# Substitutions in an antibody Fv against ClpS

The target is the bacterial ATP-dependent Clp protease adapter protein ClpS.

Target sequence: MSKQNLEEIIQTGIADTELSTEISTAIKRPRKYKVLLLNDDYTPMDFVVEVLKHFFHLNEEVAIQVMLQVHFQGKGVCGVFTRDIAETKVALVNEYARMNQHPLLSSMEPE

Starting heavy chain (HC) and light chain (LC), each numbered sequentially: VH: QITLKESGPTLVKPTQTLTLTCTFSGFSFDPRRSGVSWIRQPPGKALEWLALIIYNDNKYNNPSLKSRLTVTKDTSKNQVVLTMTNMDPVDTATYYCARNGRQMFFEYWGQGTLVTVSS VL: DIQMTQSPSSLSTSVGDRVTITCRASQGIIFMLAWYQQKPGKAPKLLIYEISNLQSGVASRFSGSGSGTDFTFTISSLQPEDVATYFCQQSFRTPETFGQGTKLEIK

Predicted complex (target, then binder):
Amino acid sequence: MSKQNLEEIIQTGIADTELSTEISTAIKRPRKYKVLLLNDDYTPMDFVVEVLKHFFHLNEEVAIQVMLQVHFQGKGVCGVFTRDIAETKVALVNEYARMNQHPLLSSMEPE
Amino acid sequence: QITLKESGPTLVKPTQTLTLTCTFSGFSFDPRRSGVSWIRQPPGKALEWLALIIYNDNKYNNPSLKSRLTVTKDTSKNQVVLTMTNMDPVDTATYYCARNGRQMFFEYWGQGTLVTVSS
Amino acid sequence: DIQMTQSPSSLSTSVGDRVTITCRASQGIIFMLAWYQQKPGKAPKLLIYEISNLQSGVASRFSGSGSGTDFTFTISSLQPEDVATYFCQQSFRTPETFGQGTKLEIK
């Protein structure tokens, strides 16, 4: 279990009894999360490729493969991260998309 | 059934502001990712995409015309409005409103309205 | 902006002939290409999207192919009602851009 997961539990201010139970569960194995992009009909594909290269450090060929997954399957997996990193990636991508007036949406789900 | 129809003046003088209204039916600007584009075609020339407005009020203008274009919507009236400032004779064109089906491929078009810019 | 260049600019041929029109993008657009038909005084009609997908209600004599920057539109057997201007469009990058068109006539 990573230090980040333990710190997150403590920072949420959970009651001592609930914290003890959650710490015990969290000590087993840190959960990883998929970060996703969701398809829409308005975000240009070149912007999706830019997001994948910039925020997920994918090369152009892999970024295009993920973009195709988004297009044909409705969603694509950008990477797999610990909870804190995944949350940060989702927030940064969504903020960047809104700054550029694109409806592109990032989300996360357990691996 | 999705329909779109353009309305507005057909003759405008140079330097004036053009205002066109697109009235549509068969879809709404709800959270189902609806959007309307404006596209023009000068006589005998290629189509030119002008602007897009979507359900969440996001707006996109063609960079070549960005400062001249304003697009707004009125969801209660099923209308999208294009405003284009400082009209010039080179802006003479048929103006269409259109809606994409999948991605930005334009499946649904209004009949178009010819706007002539001359003194 | 991505420029779309069509060839030829006009074409005159006979009923029943095979028609081929090409479209070149100034840079790669993957598969984000459509073909439209436009008859005089009418709005464009979407025929093909994503290179080769036939729009609902479009006759099977129309087809598309290509990849990357080079794309082809084909009418397998020209019919009298196919007299129109045809043009391509990319939607890979904003602003979406259109080819100059190919005027198709019957001899």

All structures and binding outcomes here are computed predictions, untested by experiment.

## HC S34A+Y60H+Q103I

HC S34 grazes ClpS Y42. HC Y60 contacts target Q101 and H102, hydrogen-bonding to the Q101 backbone, while HC Q103 hydrogen-bonds to target D40, D41 and H71.

Predicted binding is improved, and this variant becomes the working design. HC A34 still grazes Y42, HC H60 keeps the Q101 bond, and HC I103 rests against H71 without the former hydrogen bonds. Contacts are mostly lost, so they do not explain the gain.

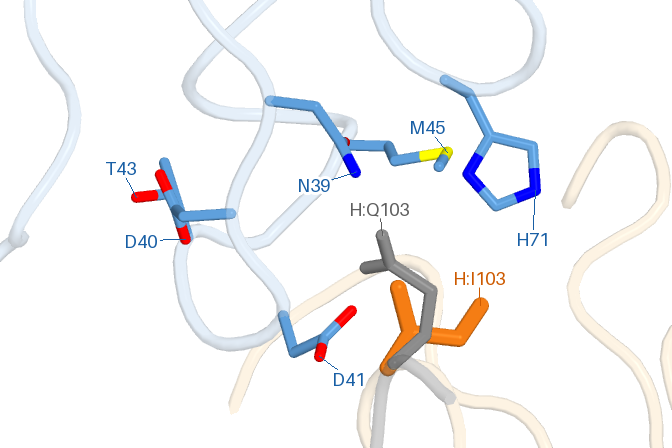
HC Q103I near ClpS D40, D41 and H71, with the old side chain gray, the new one orange and target residues blue. Dashes in these pictures mark polar contacts in a single prediction; the text counts only contacts that most of the models share.

## HC N100D+R102K and LC T94F

HC N100 hydrogen-bonds to target Y42 and HC R102 to target H71, while LC T94 scarcely reaches target P44.

Predicted affinity is higher, and all three substitutions carry forward. HC D100 keeps the Y42 bond, HC K102 has no stable partner, and LC F94 lies against target P44 and H102. Covering these loop residues with a larger side chain may supply the gain, though no substitution is tested alone.

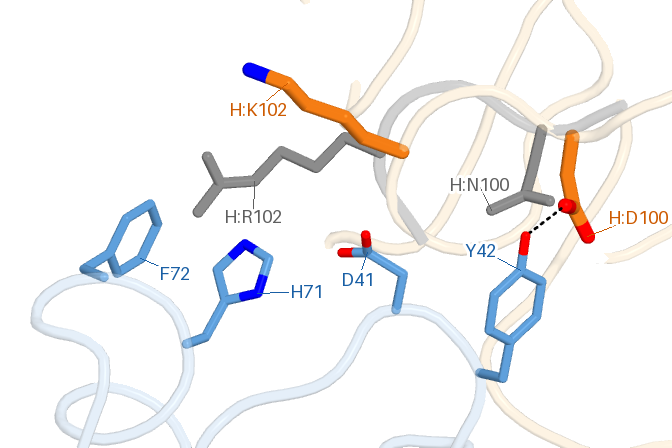
HC N100D+R102K beside ClpS D41, Y42, H71 and F72.

## HC Y55M+I103R and LC F92I

HC Y55 touches target Y42, and HC I103 touches H71. LC F92 sits against target M45 and D46, with a backbone hydrogen bond to D46.

The variant underperforms in silico and is dropped. HC R103 hydrogen-bonds to target N39, D40, T43 and H71, but HC M55 leaves Y42 and LC I92 leaves D46. Those losses, and HC D100 nearing the like-charged target D41, may outweigh the new bonds.

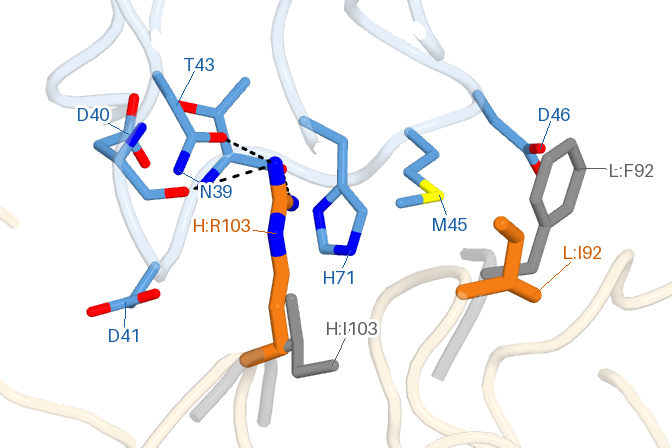
HC I103R and LC F92I among ClpS N39, D40, D41, T43, M45, D46 and H71.

## LC F31I+M32A

In the first LC binding loop, F31 contacts the target's helical residues M45, L68, H71 and F72, and LC M32 also meets M45.

The pair is expected to enhance affinity and joins the working design. LC I31 keeps all those partners but H71, and LC A32 only brushes M45. LC I30 gains target M67, and LC E50 settles against H71. Smaller side chains may let the loop fit this largely hydrophobic patch more closely.

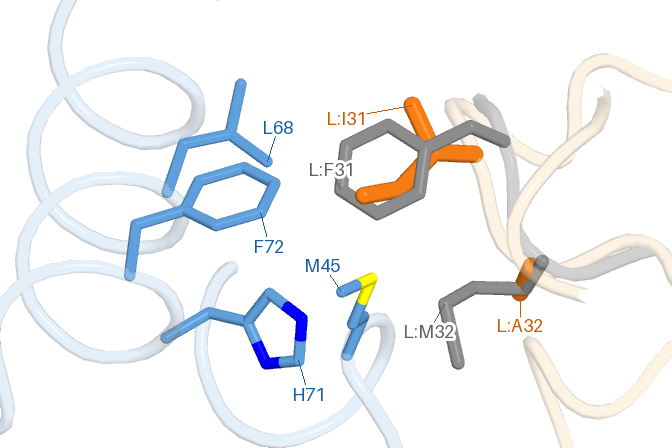
LC F31I+M32A facing ClpS M45, L68, H71 and F72.

## HC K59H and LC S91I+F92T

The HC K59 backbone bonds to target Q101, LC S91 skims target P44, and LC F92 contacts target M45 and D46.

Predicted affinity is lower, so the working design stands. HC H59 and LC I91 behave like their predecessors, while LC T92 holds D46 but loses M45. Threonine may be too small and polar to cover that methionine.

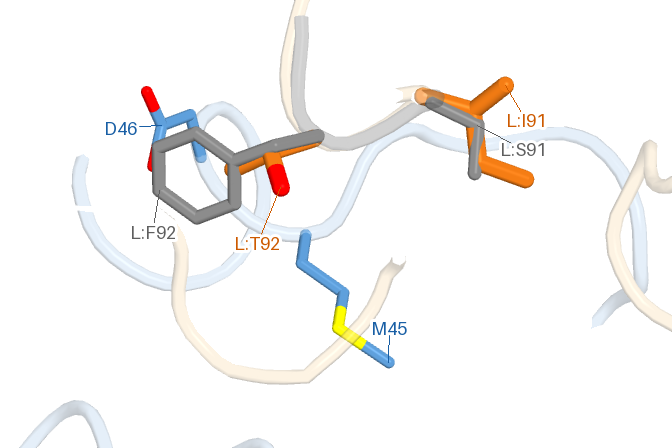
LC S91I+F92T near ClpS M45 and D46.

## HC D100N+M104G

In the third HC binding loop, D100 touches target Y42 and bonds to it through the backbone. HC M104 contacts target Y42 and P44.

The pair is predicted to be harmless but is not adopted. HC N100 touches Y42 without the bond, and HC G104 merely grazes target D41. A new backbone bond from HC R33 to Y42 may compensate.

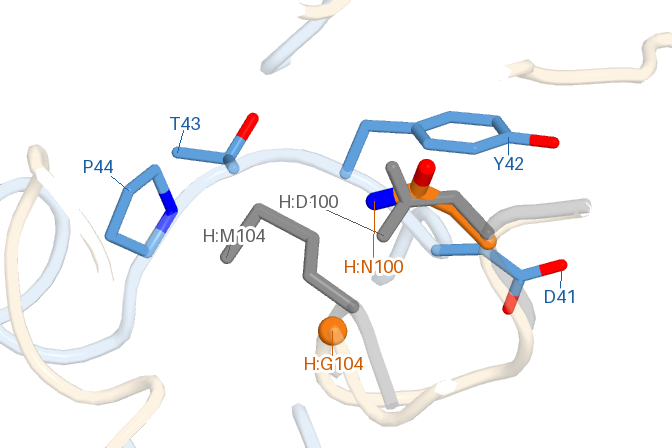
HC D100N+M104G along ClpS D41 to P44.

## HC A34G+I103G+M104G

HC A34 brushes target Y42, HC I103 meets target H71, and HC M104 lies against target Y42 and P44.

Predicted binding is unchanged, as is the working design. HC G103 and G104 only skim target D41, suggesting that the larger side chains are dispensable. HC G34 gains a backbone bond to Y42 as HC G35 loses its own.

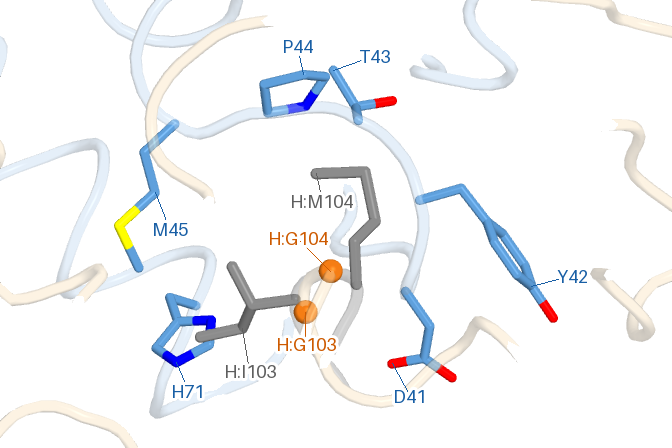
HC I103G+M104G near ClpS D41, Y42, P44 and H71.

## HC G35L and LC F92Y+R93E

The HC G35 backbone bonds to target Y42. LC F92 contacts target M45 and D46, and LC R93 forms a salt bridge with D46.

Predicted binding is sharply reduced, and the variant is discarded. It cannot be placed reliably on ClpS, so its contacts are unknown. Glutamate could repel D46, and leucine could crowd Y42, but the three effects cannot be separated.

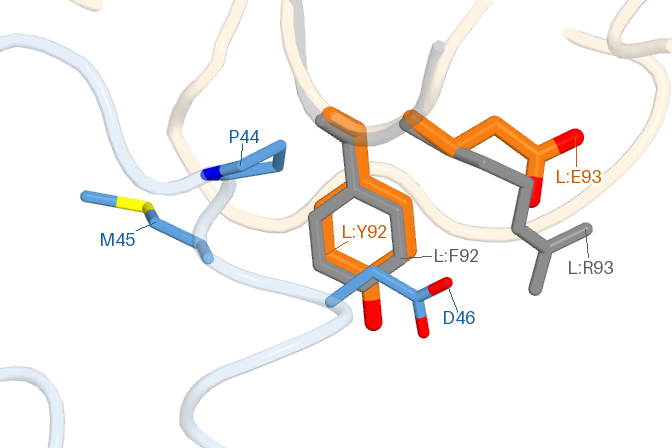
LC F92Y+R93E overlaid on the working design's pose, beside ClpS P44, M45 and D46.

## HC A34G+H60F+K102L

HC A34 and K102 lightly touch target Y42 and D41, respectively. HC H60 hydrogen-bonds to the target Q101 backbone.

This combination is predicted to be harmful and is left behind. HC G34 bonds to Y42, and HC L102 stays peripheral. HC F60 contacts target Q101 and H102, but its ring cannot hydrogen-bond, and HC K59 also loses its Q101 bond. These losses probably matter, although HC N58 gains a bond there.

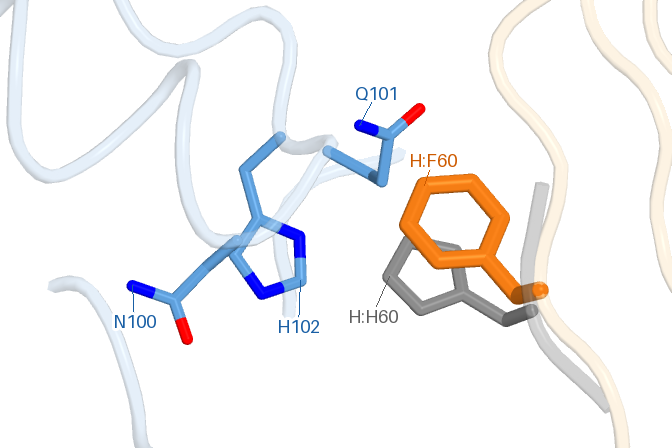
HC H60F beside ClpS N100, Q101 and H102.

## HC D100N+I103G and LC F94R

HC D100 engages target Y42, HC I103 touches target H71, and LC F94 covers target P44 and H102.

Predicted affinity is about the same, and nothing carries forward. HC N100 stays against Y42, while HC G103 leaves H71. LC R94 retains P44 and bonds to the Y42 backbone, perhaps offsetting the loss of H102.

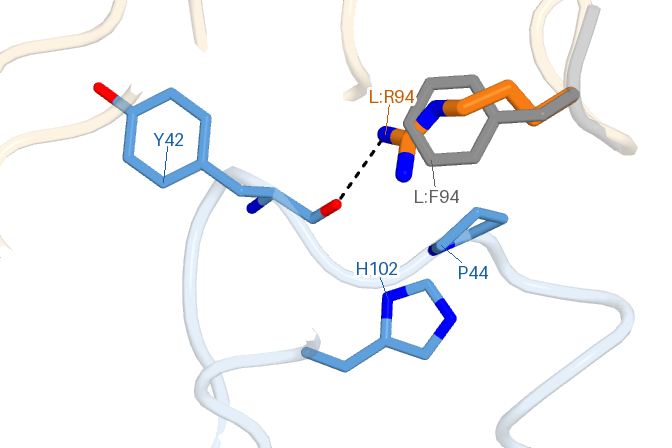
LC F94R with ClpS Y42, P44 and H102.

## HC A34G+I103G

HC A34 makes slight contact with target Y42, and HC I103 leans on target H71.

The variant matches the working design in silico without replacing it. HC G34 adds a backbone bond to Y42, and HC G103 gives up H71. Either both effects are small or they cancel.

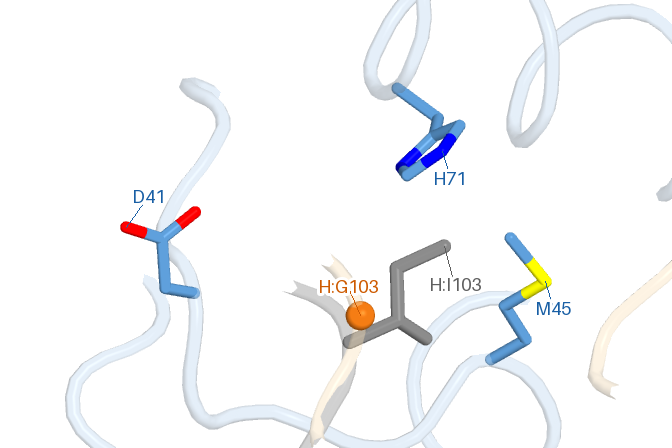
HC I103G near ClpS D41, M45 and H71.

## LC F94Y+E96L

LC F94 rests on target P44 and H102, whereas LC E96 has no lasting target contact.

Predicted binding is unchanged, and the pair is not kept. LC Y94 preserves both contacts and bonds to the target Y42 backbone, while LC L96 remains unengaged. The added bond may only repay the cost of stripping water from the hydroxyl.

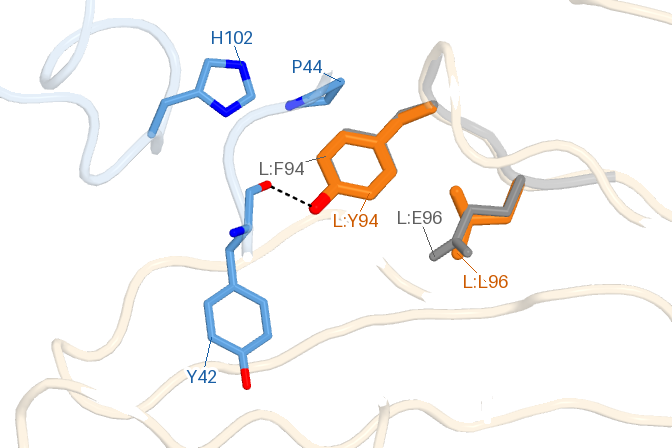
LC F94Y+E96L with ClpS Y42, P44 and H102.

## HC R33H+I103N

HC R33 just reaches target Y42, and HC I103 contacts target H71.

These substitutions are predicted to be harmless, and the working design stays. HC H33 bonds to Y42 through its backbone, while HC N103 keeps H71 and adds a backbone bond to target D41. The contacts do not explain why no gain follows.

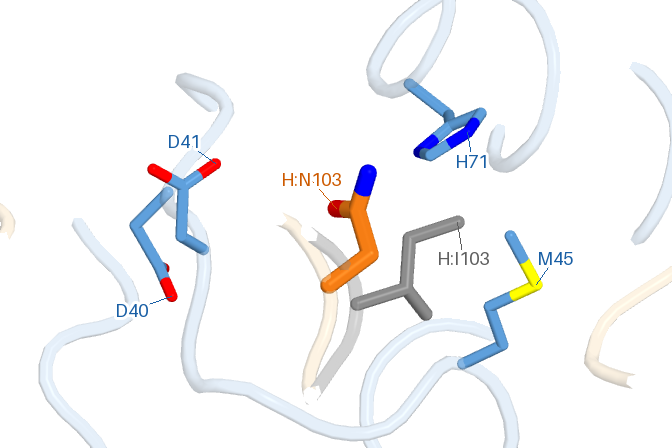
HC I103N beside ClpS D40, D41, M45 and H71.

## HC D100N+I103G

HC D100 touches and hydrogen-bonds to target Y42, and HC I103 sits against target H71.

Predicted affinity holds level, so neither substitution is retained. HC N100 still touches Y42, HC R33 gains a backbone bond to it, and HC G103 loses steady contact. The isoleucine's contact with H71 appears to contribute little.

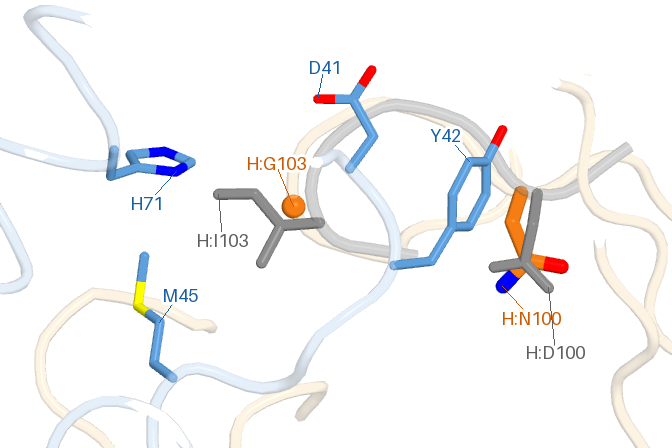
HC D100N+I103G near ClpS D41, Y42, M45 and H71.

## HC M104G+E107D and LC F94Y

HC M104 contacts target Y42 and P44, HC E107 has no stable target partner, and LC F94 meets target P44 and H102.

The variant performs comparably in silico and is set aside. HC G104 and D107 make no steady contact. LC Y94 keeps P44 and H102 and bonds to the Y42 backbone, possibly making up for the missing methionine.

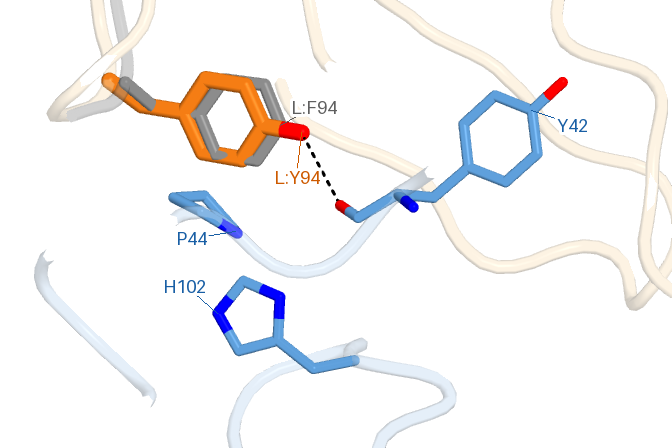
LC F94Y beside ClpS Y42, P44 and H102.

## HC D57Y+N58R and LC I30W

HC D57 grazes target Q101, HC N58 lies against it, and LC I30 contacts target I64 and M67.

The set is expected to reduce affinity and is rejected. HC Y57 has no steady partner. HC R58 bonds to the backbone of target R98 but brings their positive charges close, and LC W30 loses M67. Repulsion, a poorer hydrophobic fit or both may be responsible.

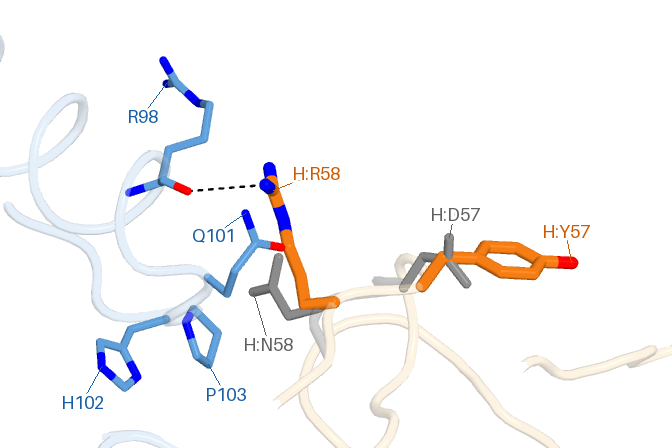
HC D57Y+N58R near ClpS R98, Q101, H102 and P103.

## HC N58Y and LC F94L

HC N58 touches target Q101, and LC F94 spans target P44 and H102.

Predicted binding is essentially unchanged, leaving the working design in place. HC Y58 spreads across target R98, Q101, H102 and P103, while LC L94 keeps only P44. The uncharged tyrosine seems tolerated beside R98, and its wider reach may balance the smaller leucine.

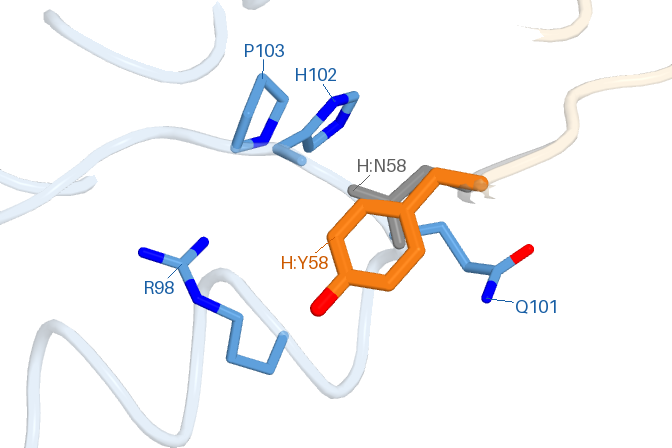
HC N58Y with ClpS R98, Q101, H102 and P103.

## The final design

The best design combines HC S34A+Y60H+N100D+R102K+Q103I with LC F31I+M32A+T94F. It far outperforms the starting design in silico, with a confidently modelled interface.

Final sequence: VH: QITLKESGPTLVKPTQTLTLTCTFSGFSFDPRRAGVSWIRQPPGKALEWLALIIYNDNKHNNPSLKSRLTVTKDTSKNQVVLTMTNMDPVDTATYYCARDGKIMFFEYWGQGTLVTVSS VL: DIQMTQSPSSLSTSVGDRVTITCRASQGIIIALAWYQQKPGKAPKLLIYEISNLQSGVASRFSGSGSGTDFTFTISSLQPEDVATYFCQQSFRFPETFGQGTKLEIK

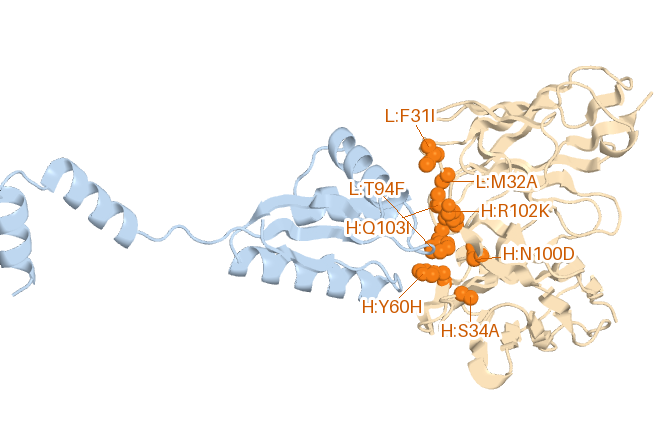
The final complex, with ClpS pale blue, the binder pale orange and side chains that differ from the start as orange spheres.

## What ClpS wants from a binder

On the target's helices, the predictions favor moderately sized hydrophobic residues: LC I30 against I64 and M67, and LC I31 against M45, L68 and F72, with a small LC A32 alongside. They also favor LC F92 over target M45 and D46, and a positive LC R93 beside D46. Every variant replacing LC F92 fares worse, although each carries other substitutions.

On the target's loops, the favored arrangement surrounds Y42 with the HC G35 backbone and the larger HC I54 and Y55, and offers Q101 a hydrogen-bonding side chain at HC 60. LC 94 seems to need enough size to reach target P44, with phenylalanine, tyrosine, leucine and arginine all tolerated. HC 103 and 104 accept even glycine.

The predictions caution against like charges near target D41, D46 or R98, and against bulk at HC 35 or LC 30, though all of this is inferred from combined substitutions. Extra hydrogen bonds alone do not reliably raise predicted affinity.